# Substitutions in a minibinder against archaeal elongation factor 1-beta

## The starting design

The target is archaeal elongation factor 1-beta, a nucleotide exchange factor in protein synthesis.

Target sequence: MADAAVKIRIMPDSPDTNLDEIESEARKIIERHKGKIAKVEQEPIAFGLKAVVLTFSIIENFNQDPLENELRKISHVSSAEIIDFRRISF

Starting 94-residue minibinder: PPPSPEEKLRRRIAREEIVKPVLLRFLREELRRRNGGRPLSPELEEEAAFLAEAYAPFFAERVYPSGDEAERRIEAEIARHAPRFRRFIARAAQ

Modelled complex:
């Protein structure tokens, strides 16, 4: 079973939302699902609004829906979605 | 039970073909209203498109857009969250 590199974008519910708190909770959730965080960014979207974008590695057949659902339940999160998925072959 | 691969594909297609265009139309309309009805600059058009892409999943998860009434249901859901998007685009007036 190969690993995958996964990128998730998390949108806040307000321009005033503390993105660092979203990042902290998202890291815990991803690690609980056995993901290994490679990078976390605050991505400019529009009108000064930023998203939290997390890149992590995980087994390629991981359970995507439970992970995304847990991320959506983070306080002040509007959405969480996988925006990039790449198989890692060596 | 988790959605099937076919259902996931249908949801992604509906998001791109229904949710995203409807949300973009709403955002453009709100921006034009703030601009006295004038055409939007290319920069504002691009920012509206980025915002619609970023928030389309939010609506697609709340209203699975299928059937003859998909557009109307998405419009209603957007209306319930309009104040949020008005706050986002209020920065464009500064």
């Amino acid at each position: 079973m190969a690993d995958a590199a996964v990128k998730i974008r998390i949108m806040p519910d307000s321009p005033d939302t503390n993105l660092d708190e979203i990042e902290s909770e998202a890291r815990k959730i991803i690690e609980r699902h056995k993901g290994k965080i490679a990078k976390v960014e605050q991505e400019p979207i529009a009108f000064g609004l930023k998203a939290v974008v997390l890149t992590f590695s995980i087994i390629e057949n991981f359970n995507q829906d439970p992970l995304e659902n847990e991320l959506r339940k983070i306080s002040h999160v509007s959405s969480a979605e996988i925006i990039d998925f790449r198989r890692i072959s060596f | 039970p988790p959605p099937s691969p076919e259902e996931k594909l249908r949801r992604r297609i509906a998001r791109e073909e229904i949710v995203k265009p409807v949300l973009l139309r709403f955002l453009r309309e709100e921006l034009r209203r703030r601009n006295g009805g004038r055409p939007l600059s290319p920069e504002l058009e691009e920012e509206a498109a980025f915002l619609a892409e970023a928030y389309a999943p939010f609506f697609a998860e709340r209203v699975y857009p299928s059937g003859d009434e998909a557009e109307r249901r998405i419009e209603a859901e957007i209306a319930r969250h309009a104040p949020r998007f008005r706050r986002f685009i209020a920065r464009a007036a500064q």

Three binder helices meet the target. Helix 1 forms salt bridges from Lys8 to target Asp65 and from Arg15 to target Glu81. Helix 2 lies against the target's strands, with Ala54 and Tyr55 on target Met11 and Phe58 on target Ser78. Helix 3 covers the target loop from Asp13 to Pro15. All three helices contribute side chains around target Phe47, in another loop.

Each variant carries one new substitution and is compared with the running best, initially the starting design. All structures and changes in binding are computed, and none has been confirmed by measurement.

## E61R

In terms of predicted binding, E61R is a step backward from the running best. Binder Glu61, in helix 2, rests against target Arg72 and forms a salt bridge with it. The variant cannot be placed reliably on the target, but putting two positive charges together is a plausible cause.

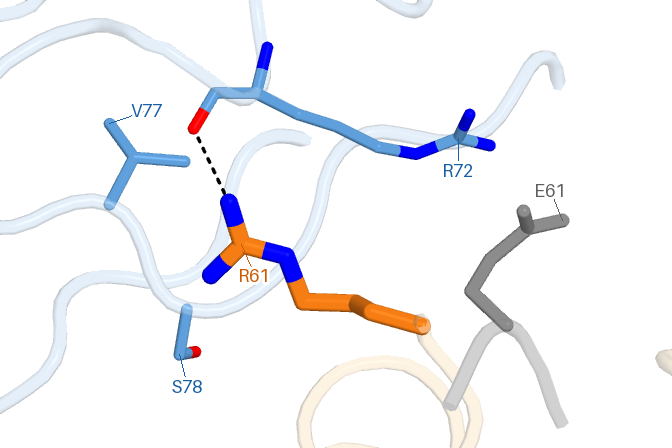
E61R beside target Arg72, Val77 and Ser78, with the old side chain gray, the new one orange and target residues blue. Each close-up shows one of several predicted models, with close polar atoms joined by dashes; the text goes by what most predictions agree on, which may be fewer bonds.

## F88L

When it comes to F88L, modelled binding gets worse. Binder Phe88, in helix 3, lies against target Ser14, Pro15 and Leu49. The smaller leucine may fill that space less well in this particular design, although there is no dependable pose to check.

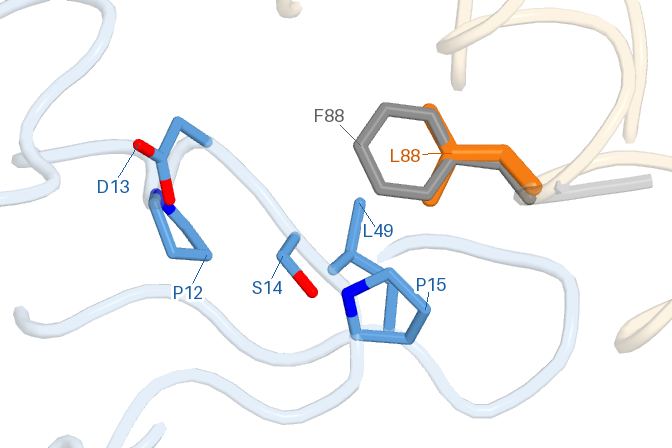
F88L laid onto the earlier design's pose, with target Pro12 to Pro15 and Leu49.

## Y55I

The Y55I variant is predicted to be a weaker binder than the running best. Binder Tyr55 contacts target Met11 and Leu49 and hydrogen-bonds to the backbone of target Pro12. The new pose is uncertain, but isoleucine lacks both the ring and the hydroxyl, which probably matters.

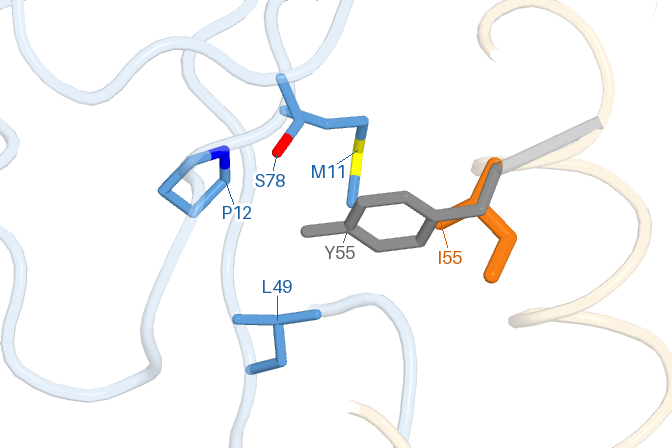
Y55I laid onto the earlier design's pose, with target Met11, Pro12, Leu49 and Ser78.

## R87K

The computed outcome of R87K is a loss of binding. Binder Arg87, in helix 3, only grazes target Asp13, Ser14 and Pro15, and lysine keeps its charge. The variant has no trustworthy pose, and the contacts do not explain the loss.

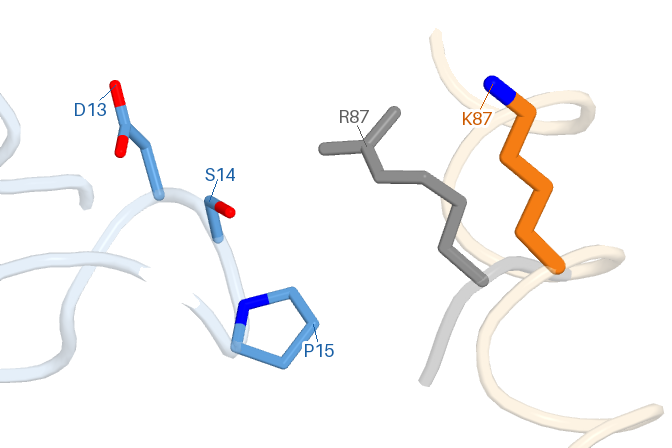
R87K laid onto the earlier design's pose, with target Asp13, Ser14 and Pro15.

## Y55F

For predicted binding, Y55F is a step down from the running best. No reliable pose emerges, but this substitution removes only the hydroxyl. Since isoleucine lacks it too, both results suggest that the hydrogen bond to target Pro12 helps hold the starting design in place.

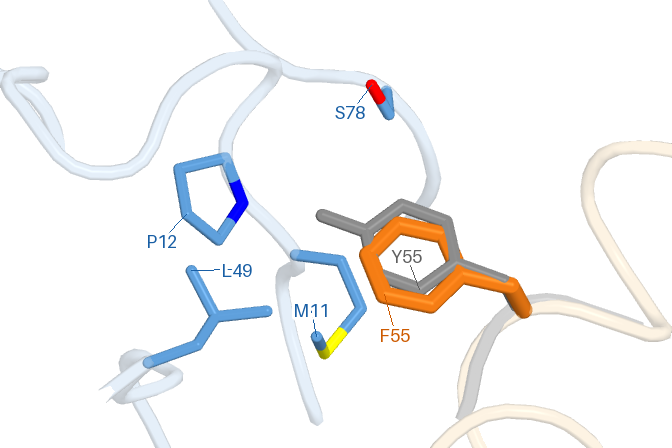
Y55F laid onto the earlier design's pose, with target Met11, Pro12, Leu49 and Ser78.

## F50A

With F50A, predicted binding gets much better, and this variant becomes the running best. Binder position 50, in helix 2, only brushes target Ile45 and Ala46 with either side chain, but binder Ala54 now settles against target Ile45. The bulky ring may have hindered the seating of the helix while contributing little itself.

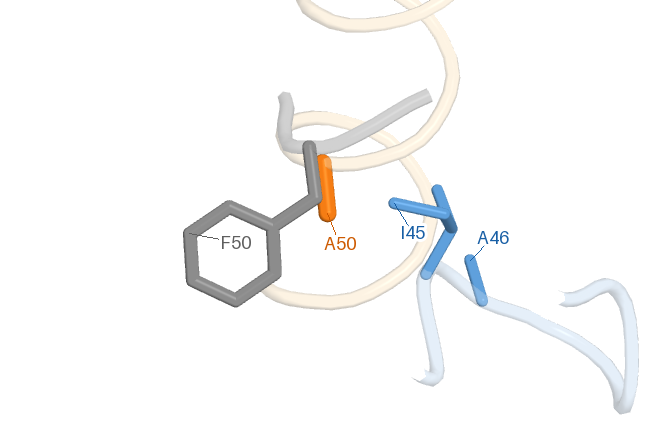
F50A beside target Ile45 and Ala46.

## R84F

The R84F variant is about level with the running best in modelled binding and is not kept. In this design binder Arg84, in helix 3, hardly reaches target Asp13 and Ser78. Phenylalanine lies against Asp13, and binder Arg87 gains contact with target Pro15. However, binder Ala54 and Tyr55 lose contact with target Ile45 and Ser78 respectively, so the changes may cancel.

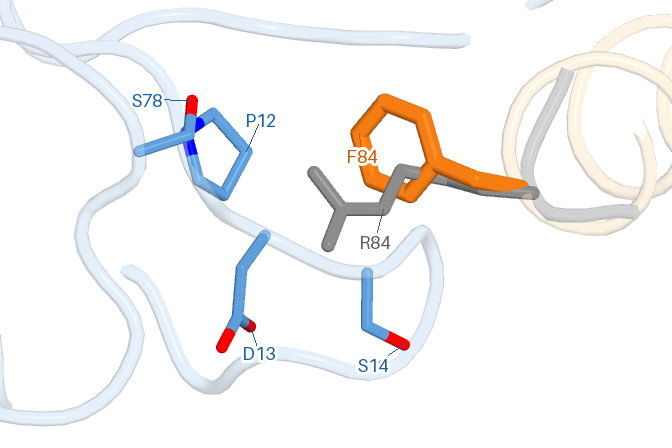
R84F beside target Pro12, Asp13, Ser14 and Ser78.

## R91M

The expected outcome of R91M is no real change in binding, so arginine stays. Binder Arg91, in helix 3, leans on target Pro15 and forms a salt bridge with target Asp16. Methionine keeps only the Pro15 contact, and binder Ala54 leaves target Ile45. Nonpolar contact with the proline seems sufficient here.

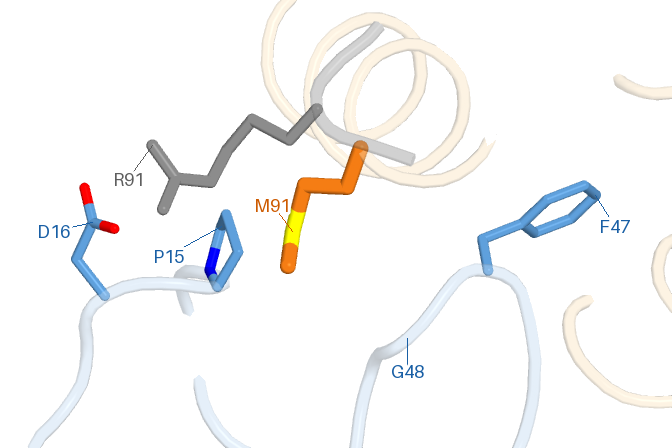
R91M beside target Pro15, Asp16, Phe47 and Gly48.

## K8Y

In terms of computed binding, K8Y is neither a gain nor a loss, and it is set aside. Binder Lys8 pairs with target Asp65, whereas tyrosine finds no lasting partner. Binder Ala54 also loses target Ile45, but a new salt bridge from binder Arg87 to target Asp16 may compensate.

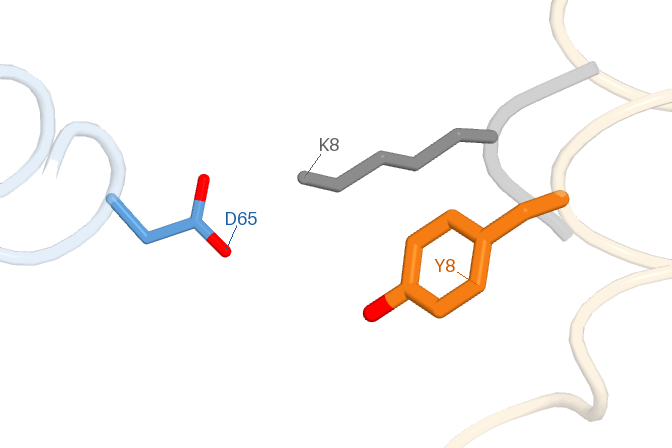
K8Y beside target Asp65.

## F88L on the F50A design

When F88L is made in this design, predicted binding gets better, giving a new running best. Leucine keeps target Pro15 and Leu49 and trades target Ser14 for Phe47, a more suitable partner for a nonpolar side chain. Binder Ala54 loses target Ile45. The same substitution ranked worse while binder Phe50 was present, so removing that ring may allow a fit that suits leucine.

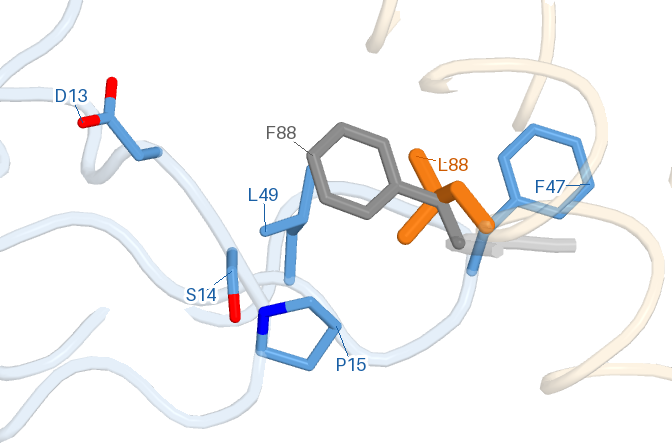
F88L beside target Asp13 to Pro15, Phe47 and Leu49.

## F58N

The F58N variant is modelled as a far weaker binder than the running best. Asparagine still touches target Ser78, as binder Phe58 does, but offers much less surface. Binder Ala50 loses contact with target Ile45, and binder Arg84 its hydrogen bond to the target Asp13 backbone, suggesting that the ring helps position the wider interface.

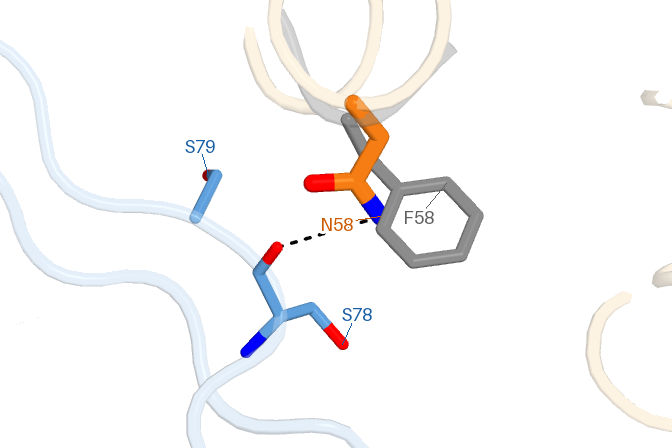
F58N beside target Ser78 and Ser79.

## E47V

The predicted outcome of E47V is a large loss of binding. Binder Glu47, in helix 2, lies along target Ala46 and Phe47 and hydrogen-bonds to the Phe47 backbone. Valine preserves the packing, but its side chain cannot make that bond, a likely anchor for this loop. Binder Ala50 and Arg84 again lose their hold on target Ile45 and the Asp13 backbone.

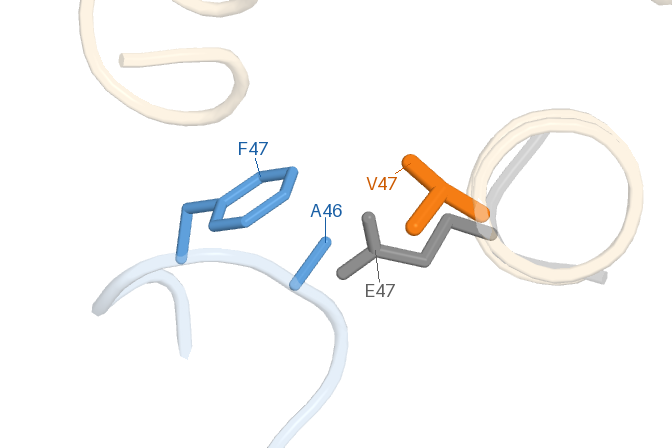
E47V beside target Ala46 and Phe47.

## L31N

In modelled binding, L31N is a long step backward. Binder Leu31, in helix 1, sits against target Phe47, while the polar asparagine makes no stable target contact. Binder Glu47 loses its hydrogen bond to Phe47, binder Leu88 its packing there, and binder Arg84 its bond to the target Asp13 backbone. Leucine apparently supports the whole pocket around the target's ring.

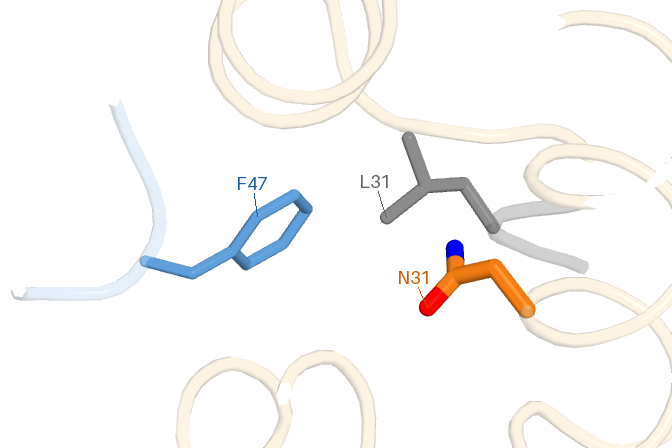
L31N beside target Phe47.

## R84K

With R84K, computed binding stays about where it was, and the running best is unchanged. Binder Arg84 now has a salt bridge to target Asp13 and hydrogen bonds to its backbone and to target Ser78. Lysine scarcely meets either residue, which suggests that these polar contacts bring little net benefit.

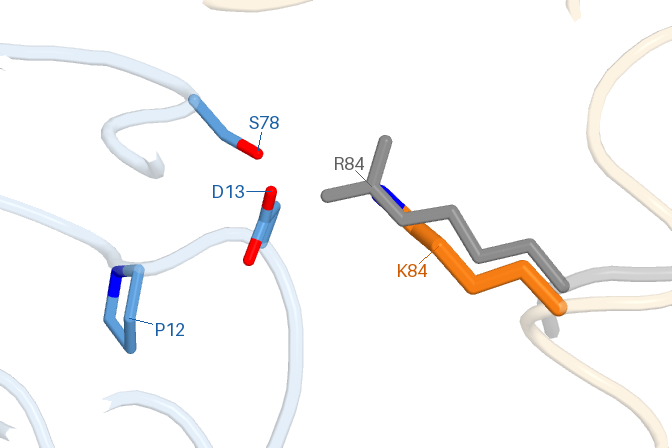
R84K beside target Pro12, Asp13 and Ser78.

## A48M

The A48M variant is expected to bind more weakly than the running best. Either side chain at this helix 2 position only skims target Phe47, and binder Arg84 loses its bond to the target Asp13 backbone. Methionine may crowd its neighbours, but the contacts give no clear explanation.

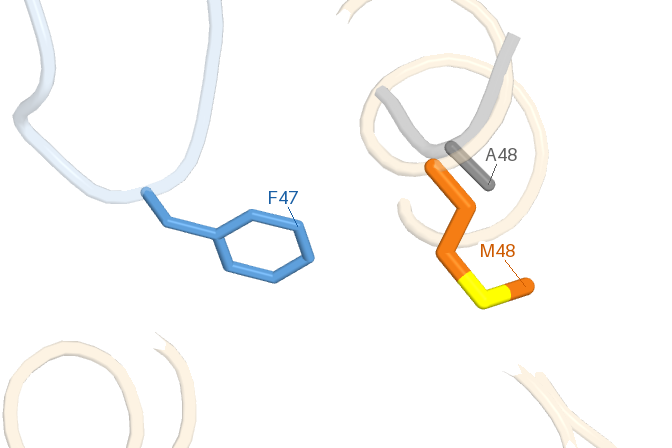
A48M beside target Phe47.

## F58Y

The modelled outcome of F58Y is a loss of binding. Both rings rest on target Ser78, so the contacts leave the cause open. Taken with F58N, the result suggests that binder position 58 prefers a large side chain without a polar group.

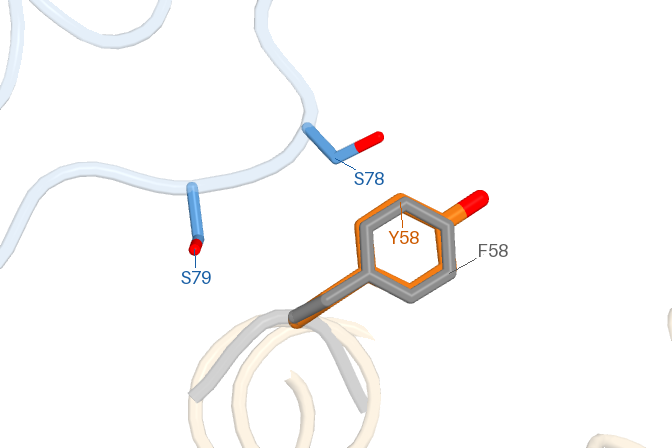
F58Y beside target Ser78 and Ser79.

## R84F on the F50A and F88L design

In terms of predicted binding, R84F is now an improvement and is carried forward. Arginine's polar bonds to target Asp13 and Ser78 give way to a ring lying along target Asp13, Ser14 and Pro15. Binder Arg87 gains a salt bridge to target Asp16, while binder Ala50 loses target Ile45. Only F88L separates this from the earlier, neutral R84F variant, so the smaller neighbour may give the ring room against the loop.

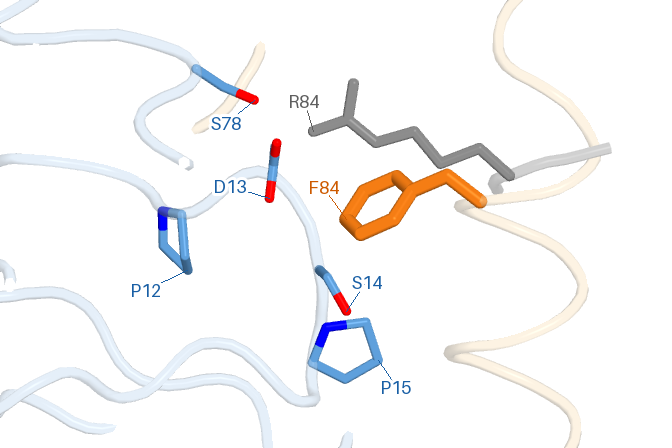
R84F beside target Pro12 to Pro15 and Ser78.

## I13R

When it comes to I13R, computed binding gets better, and the variant takes over as the running best. Binder Ile13, in helix 1, has no consistent target contact. The longer, charged arginine reaches a target strand, forming a salt bridge with Asp84 and a hydrogen bond to the Ile83 backbone.

Binder Pro5 and Glu6 now meet target Phe85, and Glu6 also meets target Arg87. These gains seem to outweigh the loss of the salt bridge from binder Arg15 to target Glu81 and of binder Tyr55's contacts with target Pro12 and Leu49.

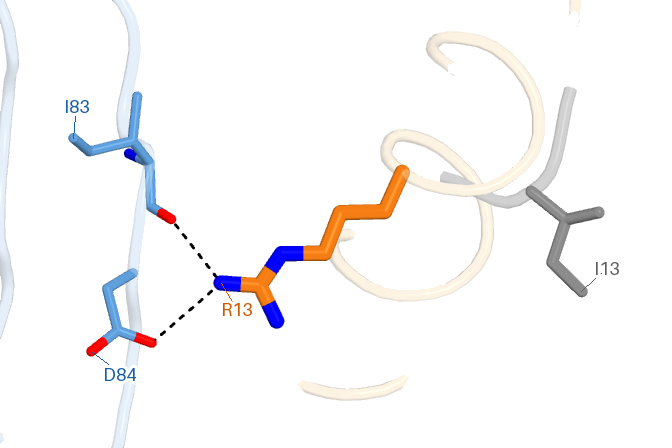
I13R beside target Ile83 and Asp84, with the old binder laid onto the new pose.

## L88F

The L88F variant is predicted to bind far more weakly than the running best. Phenylalanine regains target Ser14 but gives up target Phe47, and the binder shifts. Binder Arg15, Ala50 and Tyr55 recover their contacts with target Glu81, Ile45 and Pro12 respectively, while helix 1 loses target Phe85 and Arg87. The larger ring appears to fit poorly with the arrangement reached after I13R.

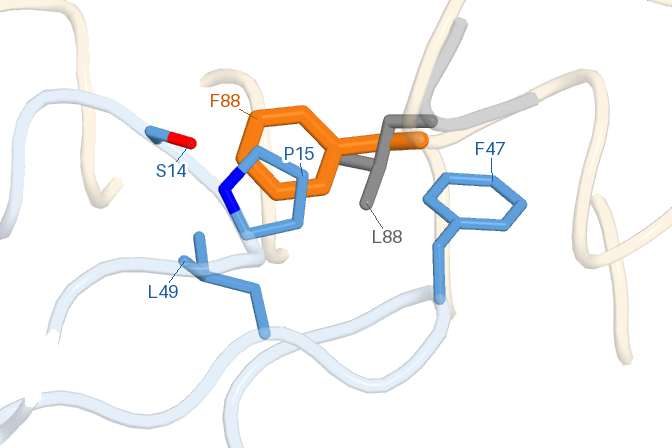
L88F beside target Ser14, Pro15, Phe47 and Leu49, with the old binder laid onto the new pose.

## The final design

The best design combines F50A, F88L, R84F and I13R, and is predicted to bind far better than the start, with a confidently modelled interface.

Final sequence: PPPSPEEKLRRRRAREEIVKPVLLRFLREELRRRNGGRPLSPELEEEAAALAEAYAPFFAERVYPSGDEAERRIEAEIARHAPFFRRLIARAAQ

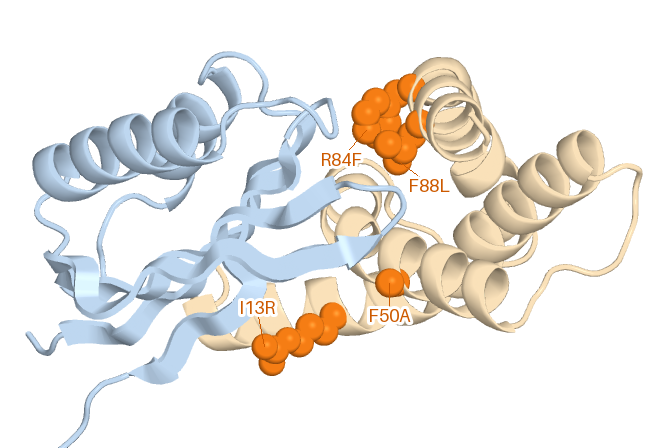
The final complex, with the target pale blue, the binder pale orange and side chains that differ from the start as orange spheres.

## What this target wants from a binder

The predictions favor a nonpolar pocket around target Phe47, built from binder Leu31, Leu51, Leu88 and Ala92, with binder Glu47 bonding to the loop's backbone. Nearby binder positions 48 and 50 do better with alanine than with the bulkier residues tried.

Along the target's strands, they favor binder Tyr55, whose hydrogen bond ends up on target Ser78, a nonpolar ring at binder position 58, and binder Arg13 paired with target Asp84. Over the target loop from Asp13 to Pro15, they favor binder Phe84 together with Leu88, a preference seen once position 50 is small. The salt bridges from binder Lys8 and Arg91 appear dispensable where tested.

The substitutions to avoid in these models put polar groups at binder positions 31 or 58 or remove hydrogen-bonding groups at 47 or 55. In the starting design, reversing the charge at binder position 61 and placing lysine at 87 are also unfavorable. Binder positions 84 and 88 are best judged together with position 50, because the preferred side chain depends on the rest of the design.